Mutating a nanobody against a Fur family regulator

The target is a Fur family transcriptional regulator from Mycobacteriaceae.

Target sequence: MLRQTLLSYLADARRSLTTAQLREHTEEHFRQPIVIETVYRSLTVLGRRGDVKRRNTSGRHTHWVRSSEARLGRK

Starting nanobody, numbered sequentially along the chain: QLQLVESGGGLVQAGGSMRLSCAASRNIQYYPMGWHRQAPGKQRELVAKIWFDNTNYADSVKGRFTISRDNTKNTVYLQMNSLKVEDTAVYYCAAEILLPKRTYWGQGTQVTVSS

Predicted starting complex, target first:
């Protein structure tokens, strides 16, 4: 459920979110505390699968973005 | 914007089968997708929901209805078997966007089950 929920938050490939923002959304969704390390590990798994990627921004925090769907834009 | 178009409804005799289709204008693989129905004088109710490999059914349709999807066609299906007169309703396809939170609905397709 956590990985599926994270993918739905990142379904729009134009949107990027930090790990902290994703944690906040998942806590609101499941109505229970979720530690940031659990969210980070789930995002790392999704990254190894090619579903999401890290994006450098002007901030200090990792931003996550979905890889393009249908393999057309997967990098 | 996500557009949903249902098809496959019509008239069917009790005991019969029918398959509904919901064509989406964009990739739906990440979104919860569902079928709802509304009978005359009743509130709209969830019939079936699919999200990745997870499915959920209303008790009244378990064992008779099957939700499925084909992500290569951006299409969700509802296979309806052993139809009953009480299954008569307008059937709506829905897609749930989680961020920002919003539900998109199709226009509906009428299913009429005659005895």
């Amino acid at each position: 459920m956590l990985r599926q929920t994270l993918l739905s938050y990142l379904a729009d490939a134009r949107r990027s979110l930090t790990t902290a923002q994703l944690r906040e959304h998942t806590e609101e969704h499941f109505r229970q505390p979720i530690v940031i390390e659990t969210v980070y590990r789930s995002l790392t798994v999704l990254g190894r699968r090619g579903d999401v990627k890290r994006r450098n921004t002007s901030g200090r925090h990792t931003h996550w973005v979905r890889s393009s769907e249908a393999r057309l834009g997967r990098k | 914007q996500l557009q949903l178009v249902e098809s496959g409804g019509g008239l069917v005799q009790a005991g019969g089968s029918m398959r509904l289709s919901c064509a989406a204008s964009r990739n739906i693989q990440y979104y919860p997708m569902g079928w709802h129905r509304q009978a005359p004088g009743k509130q709209r109710e969830l019939v079936a929901k699919i999200w990745f490999d997870n499915t959920n059914y209303a008790d009244s349709v378990k064992g008779r209805f099957t939700i499925s999807r084909d992500n290569t066609k951006n299409t969700v299906y509802l296979q309806m078997n052993s139809l009953k007169v009480e299954d008569t309703a307008v059937y709506y396809c829905a897609a749930e966007i989680l961020l920002p939170k919003r539900t998109y609905w199709g226009q509906g397709t009428q299913v009429t089950v005659s005895s």

All structures and effects on binding here are computed predictions, not measured results.

The first mutant changes Asn54 to Leu in the nanobody's CDR2, where the asparagine hydrogen-bonds to target Gln4. This variant probably binds less strongly, so the starting design remains the current lead. It has no reliable pose on the target, perhaps because a leucine side chain cannot supply that hydrogen bond.

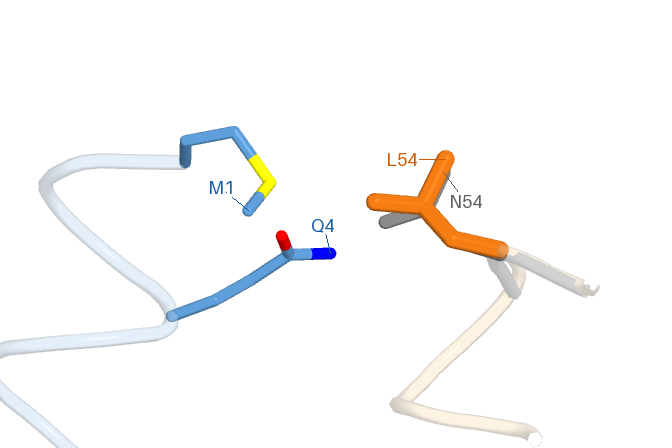
Asn54 to Leu is overlaid on the earlier pose near target Met1 and Gln4, with the old side chain gray, the new one orange and target residues blue. Throughout, dashed lines are the polar contacts of just the one model drawn; a bond that most other predictions lack is treated as absent in the text.

Trp51 to Leu replaces a CDR2 ring that rests against target Met1, Gln4 and Thr5 and hydrogen-bonds to Ser8. Honestly, this mutant looks like a step backward in the prediction. Its placement is uncertain, and leucine may cover too little of the target helix.

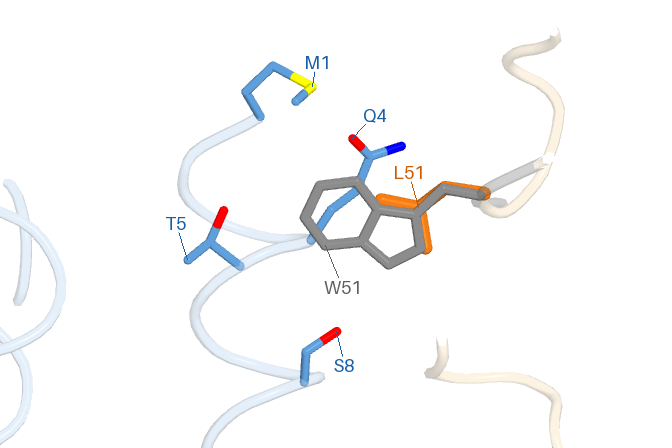
Trp51 to Leu is overlaid on the earlier pose beside target Met1, Gln4, Thr5 and Ser8.

Next door, Phe52 to Val alters a residue that packs against target Gln4 and Leu7. The predicted binding outlook is likely negative. No convincing pose emerges, possibly because valine is too short to span both residues.

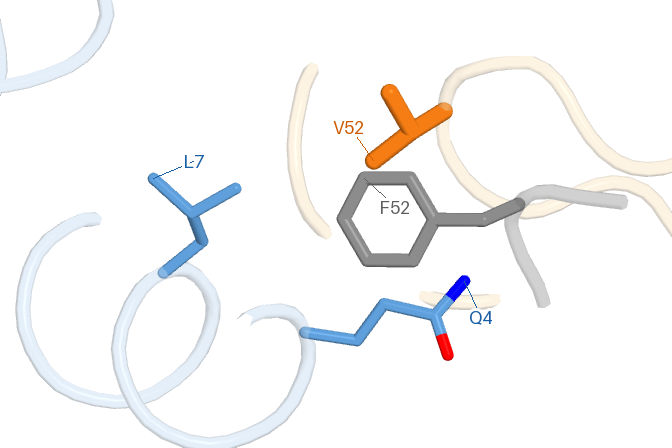
Phe52 to Val is shown with target Gln4 and Leu7.

In CDR3, Pro100 to Tyr replaces a residue that only grazes target Arg15. With this mutation, the nanobody is predicted to bind better, and the mutant becomes the current lead. Tyr100 lies against target Asp12 and hydrogen-bonds to its backbone. The pose shifts, bringing binder Tyr31 and Ile97 onto Asp12 too, with Tyr31 adding a hydrogen bond. Meanwhile Tyr31 leaves target Ala11, and binder Trp51 loses its bond to target Ser8. The gains around Asp12 plausibly outweigh these losses, though removing proline may also free the loop.

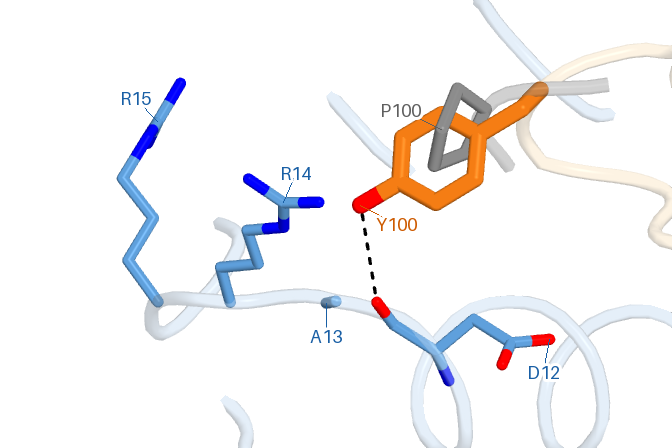
Pro100 to Tyr is shown with target Asp12, Ala13, Arg14 and Arg15.

Asp53 to Glu lengthens a CDR2 side chain that has no lasting contact with the target. The variant probably binds about as strongly as the current lead and is not kept. Glutamate finds no steady partner either, which may explain the tie.

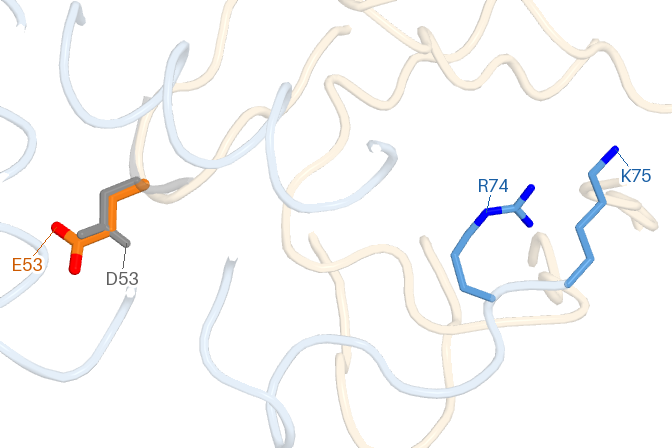
Asp53 to Glu is shown with target Arg74 and Lys75.

Leu99 to Ile reshapes a CDR3 residue nestled against target Tyr9, Ala13 and His25. In the prediction, this mutant looks like a step backward. Isoleucine keeps the same partners, and binder Asn27 and Gln29 gain hydrogen bonds to the target backbone around Arg71, but binder Tyr100 stops packing against target Asp12. Branching closer to the backbone may disturb the loop's fit.

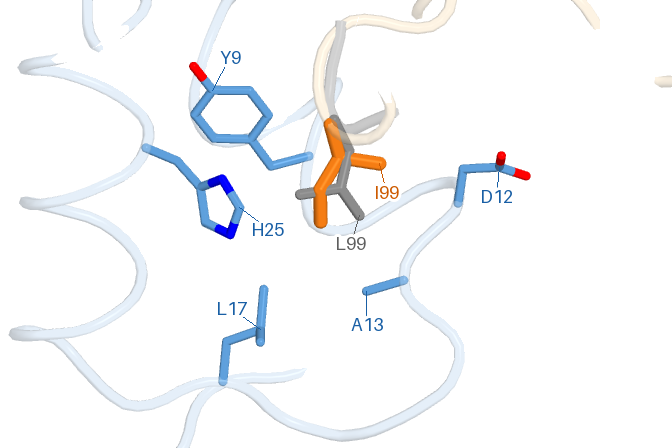
Leu99 to Ile is shown with target Tyr9, Asp12, Ala13, Leu17 and His25.

Tyr100 to Asp replaces the residue that lies against target Asp12 and bonds to its backbone. The computed binding outlook is likely negative. The mutant cannot be placed reliably, and repulsion between the new carboxylate and target Asp12 is a plausible cause.

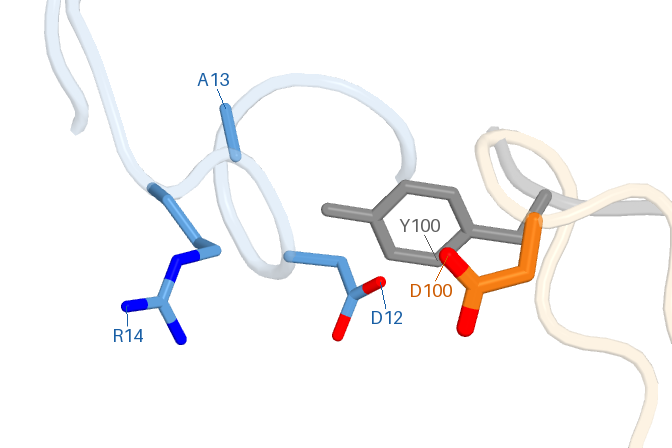
Tyr100 to Asp is shown with target Asp12, Ala13 and Arg14.

Leu99 to Lys changes the side chain touching target Tyr9, Ala13 and His25. If this mutation is made, the nanobody is expected to bind far worse. No dependable pose remains. Burying a charge in a largely nonpolar contact is probably costly.

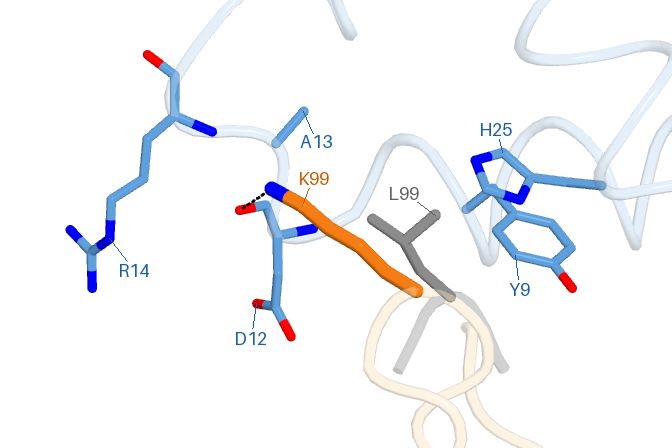
Leu99 to Lys is shown with target Tyr9, Asp12, Ala13, Arg14 and His25.

Asp53 to Gln removes the charge from a CDR2 residue with no steady target partner. This variant is predicted to bind about as strongly and is set aside. Glutamine merely brushes target Lys75, suggesting that charge matters little here.

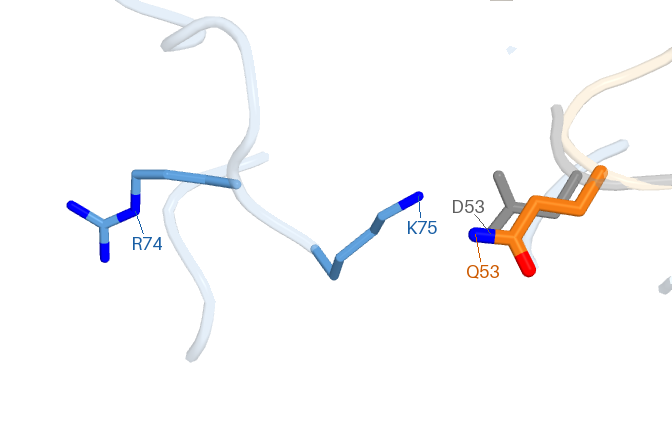
Asp53 to Gln is shown with target Arg74 and Lys75.

Leu98 to Phe enlarges a CDR3 residue that sits against target Tyr9 and His29. Honestly, the prediction looks like a wash, so leucine stays. The ring keeps those partners and also reaches target Thr5 and Ser8. Binder Trp51 regains its bond to Ser8, while binder Lys101 stops packing against target Glu28. These changes may cancel out.

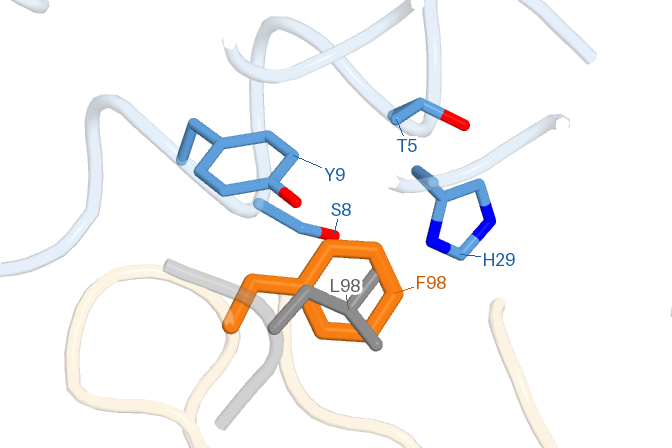
Leu98 to Phe is shown with target Thr5, Ser8, Tyr9 and His29.

In CDR1, Asn27 to Leu replaces a residue that skims target Leu72. The predicted binding outlook is likely neutral, and the current lead stands. Leucine leans on target Arg71, and binder Leu99 reaches target Asp12, but these contacts apparently add little.

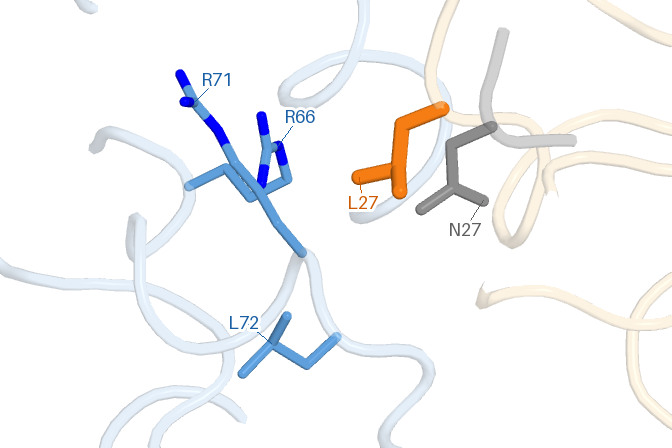
Asn27 to Leu is shown with target Arg66, Arg71 and Leu72.

Tyr31 to Thr, also in CDR1, removes a ring that touches and hydrogen-bonds to target Asp12. With this mutation, the nanobody is predicted to bind far better, and the mutant becomes the current lead. Thr31 makes no steady target contact. Instead, the backbones of binder Leu98 and Leu99 now hydrogen-bond to Asp12, and Leu99 packs against it, while binder Tyr100 loses its contacts there. The smaller residue probably makes room for CDR3 to settle around the aspartate, so a side chain that makes contacts can still be in the way.

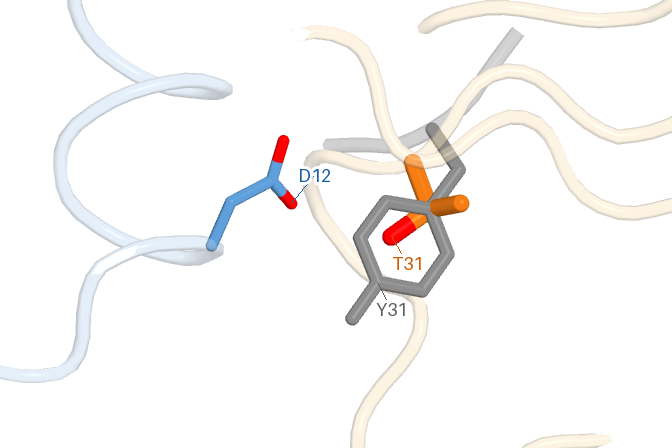
Tyr31 to Thr is shown with target Asp12.

Trp51 to Phe shrinks the CDR2 ring now resting on target Met1, Gln4 and Thr5. This variant is predicted to bind more strongly and takes over as the current lead. Phenylalanine covers target Gln4, Thr5 and Ser8, although the backbone bonds from binder Leu98 and Leu99 to target Asp12 disappear. Given the earlier leucine result, a compact aromatic ring seems to suit this helix.

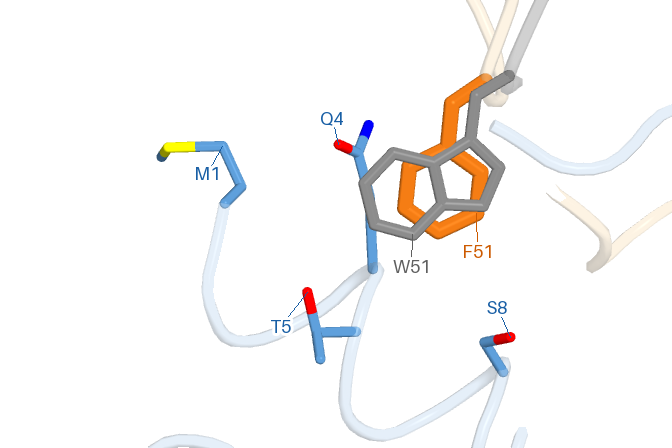
Trp51 to Phe is shown with target Met1, Gln4, Thr5 and Ser8.

Phe52 to Ile swaps the ring against target Gln4 and Leu7 for a branched chain. As modelled, this mutant looks like a step backward. Isoleucine touches only Gln4. The CDR3 backbone bonds to target Asp12 return, but apparently cannot make up for losing Leu7.

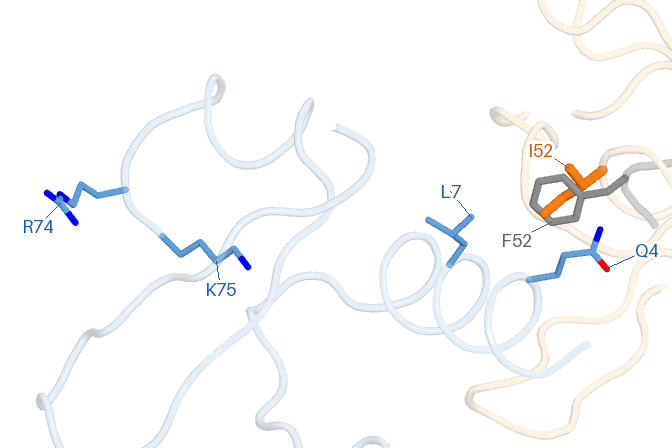
Phe52 to Ile is shown with target Gln4, Leu7, Arg74 and Lys75.

Phe51 to Met puts a flexible chain where the ring meets target Gln4, Thr5 and Ser8. The computed binding outlook is likely negative. Methionine retains only Gln4, supporting the idea that this site prefers a flat ring.

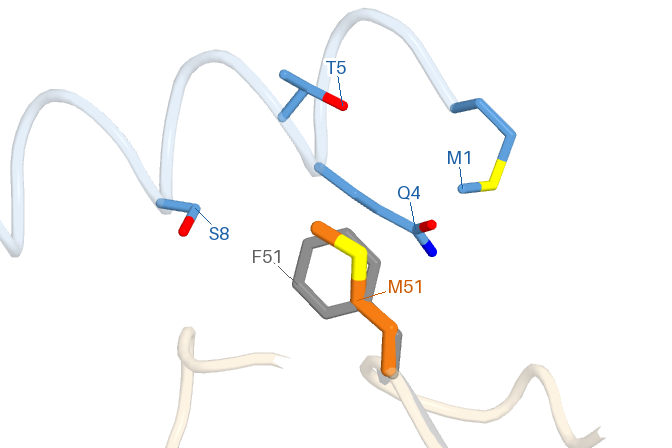
Phe51 to Met is shown with target Met1, Gln4, Thr5 and Ser8.

Phe52 to Pro again changes the residue against target Gln4 and Leu7. If this mutation is made, the nanobody is expected to bind worse. Proline keeps only Gln4, and binder Asn54 loses its hydrogen bond to that residue. Proline probably lacks the reach for Leu7 and may also distort CDR2.

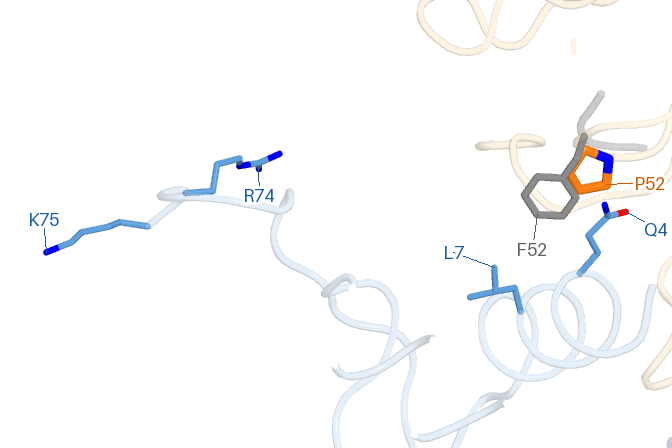
Phe52 to Pro is shown with target Gln4, Leu7, Arg74 and Lys75.

Gln29 to Arg adds a charge in CDR1, where glutamine lightly touches target Leu72. The variant is predicted to bind about as strongly and is not kept. Arginine only grazes target Arg74, so this position seems peripheral.

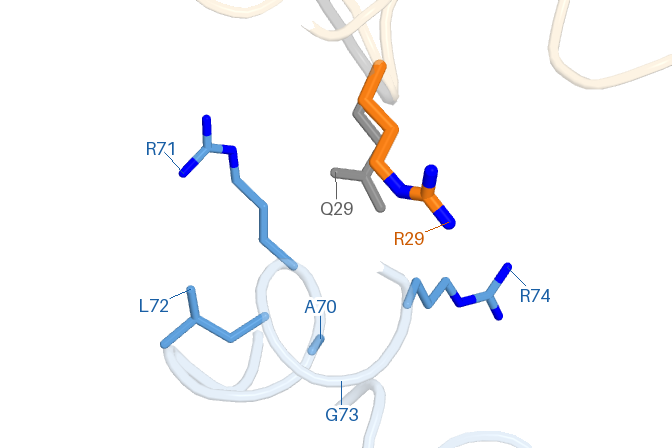
Gln29 to Arg is shown with target Ala70 through Arg74.

The best design overall combines Tyr31 to Thr, Trp51 to Phe and Pro100 to Tyr. It is predicted to bind far better than the starting nanobody, with a confidently modelled interface.

Final sequence: QLQLVESGGGLVQAGGSMRLSCAASRNIQYTPMGWHRQAPGKQRELVAKIFFDNTNYADSVKGRFTISRDNTKNTVYLQMNSLKVEDTAVYYCAAEILLYKRTYWGQGTQVTVSS

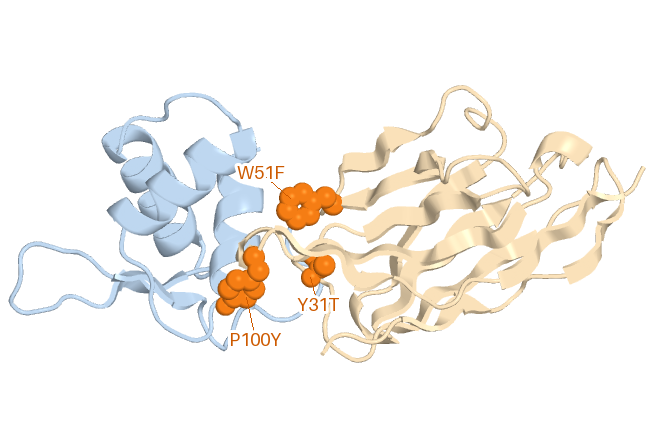
The final complex shows the target in pale blue and the nanobody in pale orange, with mutated side chains as orange spheres.

Against this target, the predictions favor aromatic rings along the N-terminal helix: binder Phe51 on target Gln4, Thr5 and Ser8, and binder Phe52 on target Gln4 and Leu7. Beside them, binder Asn54 supplies a polar partner for Gln4. In CDR3 they favor Leu99 against target Tyr9, Ala13, Leu17 and His25, and either leucine or phenylalanine at position 98 against target Tyr9 and His29. They prefer the smaller threonine to tyrosine at binder position 31. Tyrosine beats proline and aspartate at position 100, although its contacts do not persist in the final design.

Other final contacts are untested by mutation. Binder Tyr30 rests on target Leu7, Ala11 and Arg66 and makes a backbone hydrogen bond to Ser8, and binder Ile97 meets target Asp12. Binder Arg26 and Lys101 form salt bridges with target Asp12 and Glu28, respectively.

The predictions argue against nonaromatic residues at binder positions 51 and 52, leucine at 54, isoleucine or especially lysine at 99, and aspartate at 100. The mutations tried at 27, 29 and 53 make little predicted difference.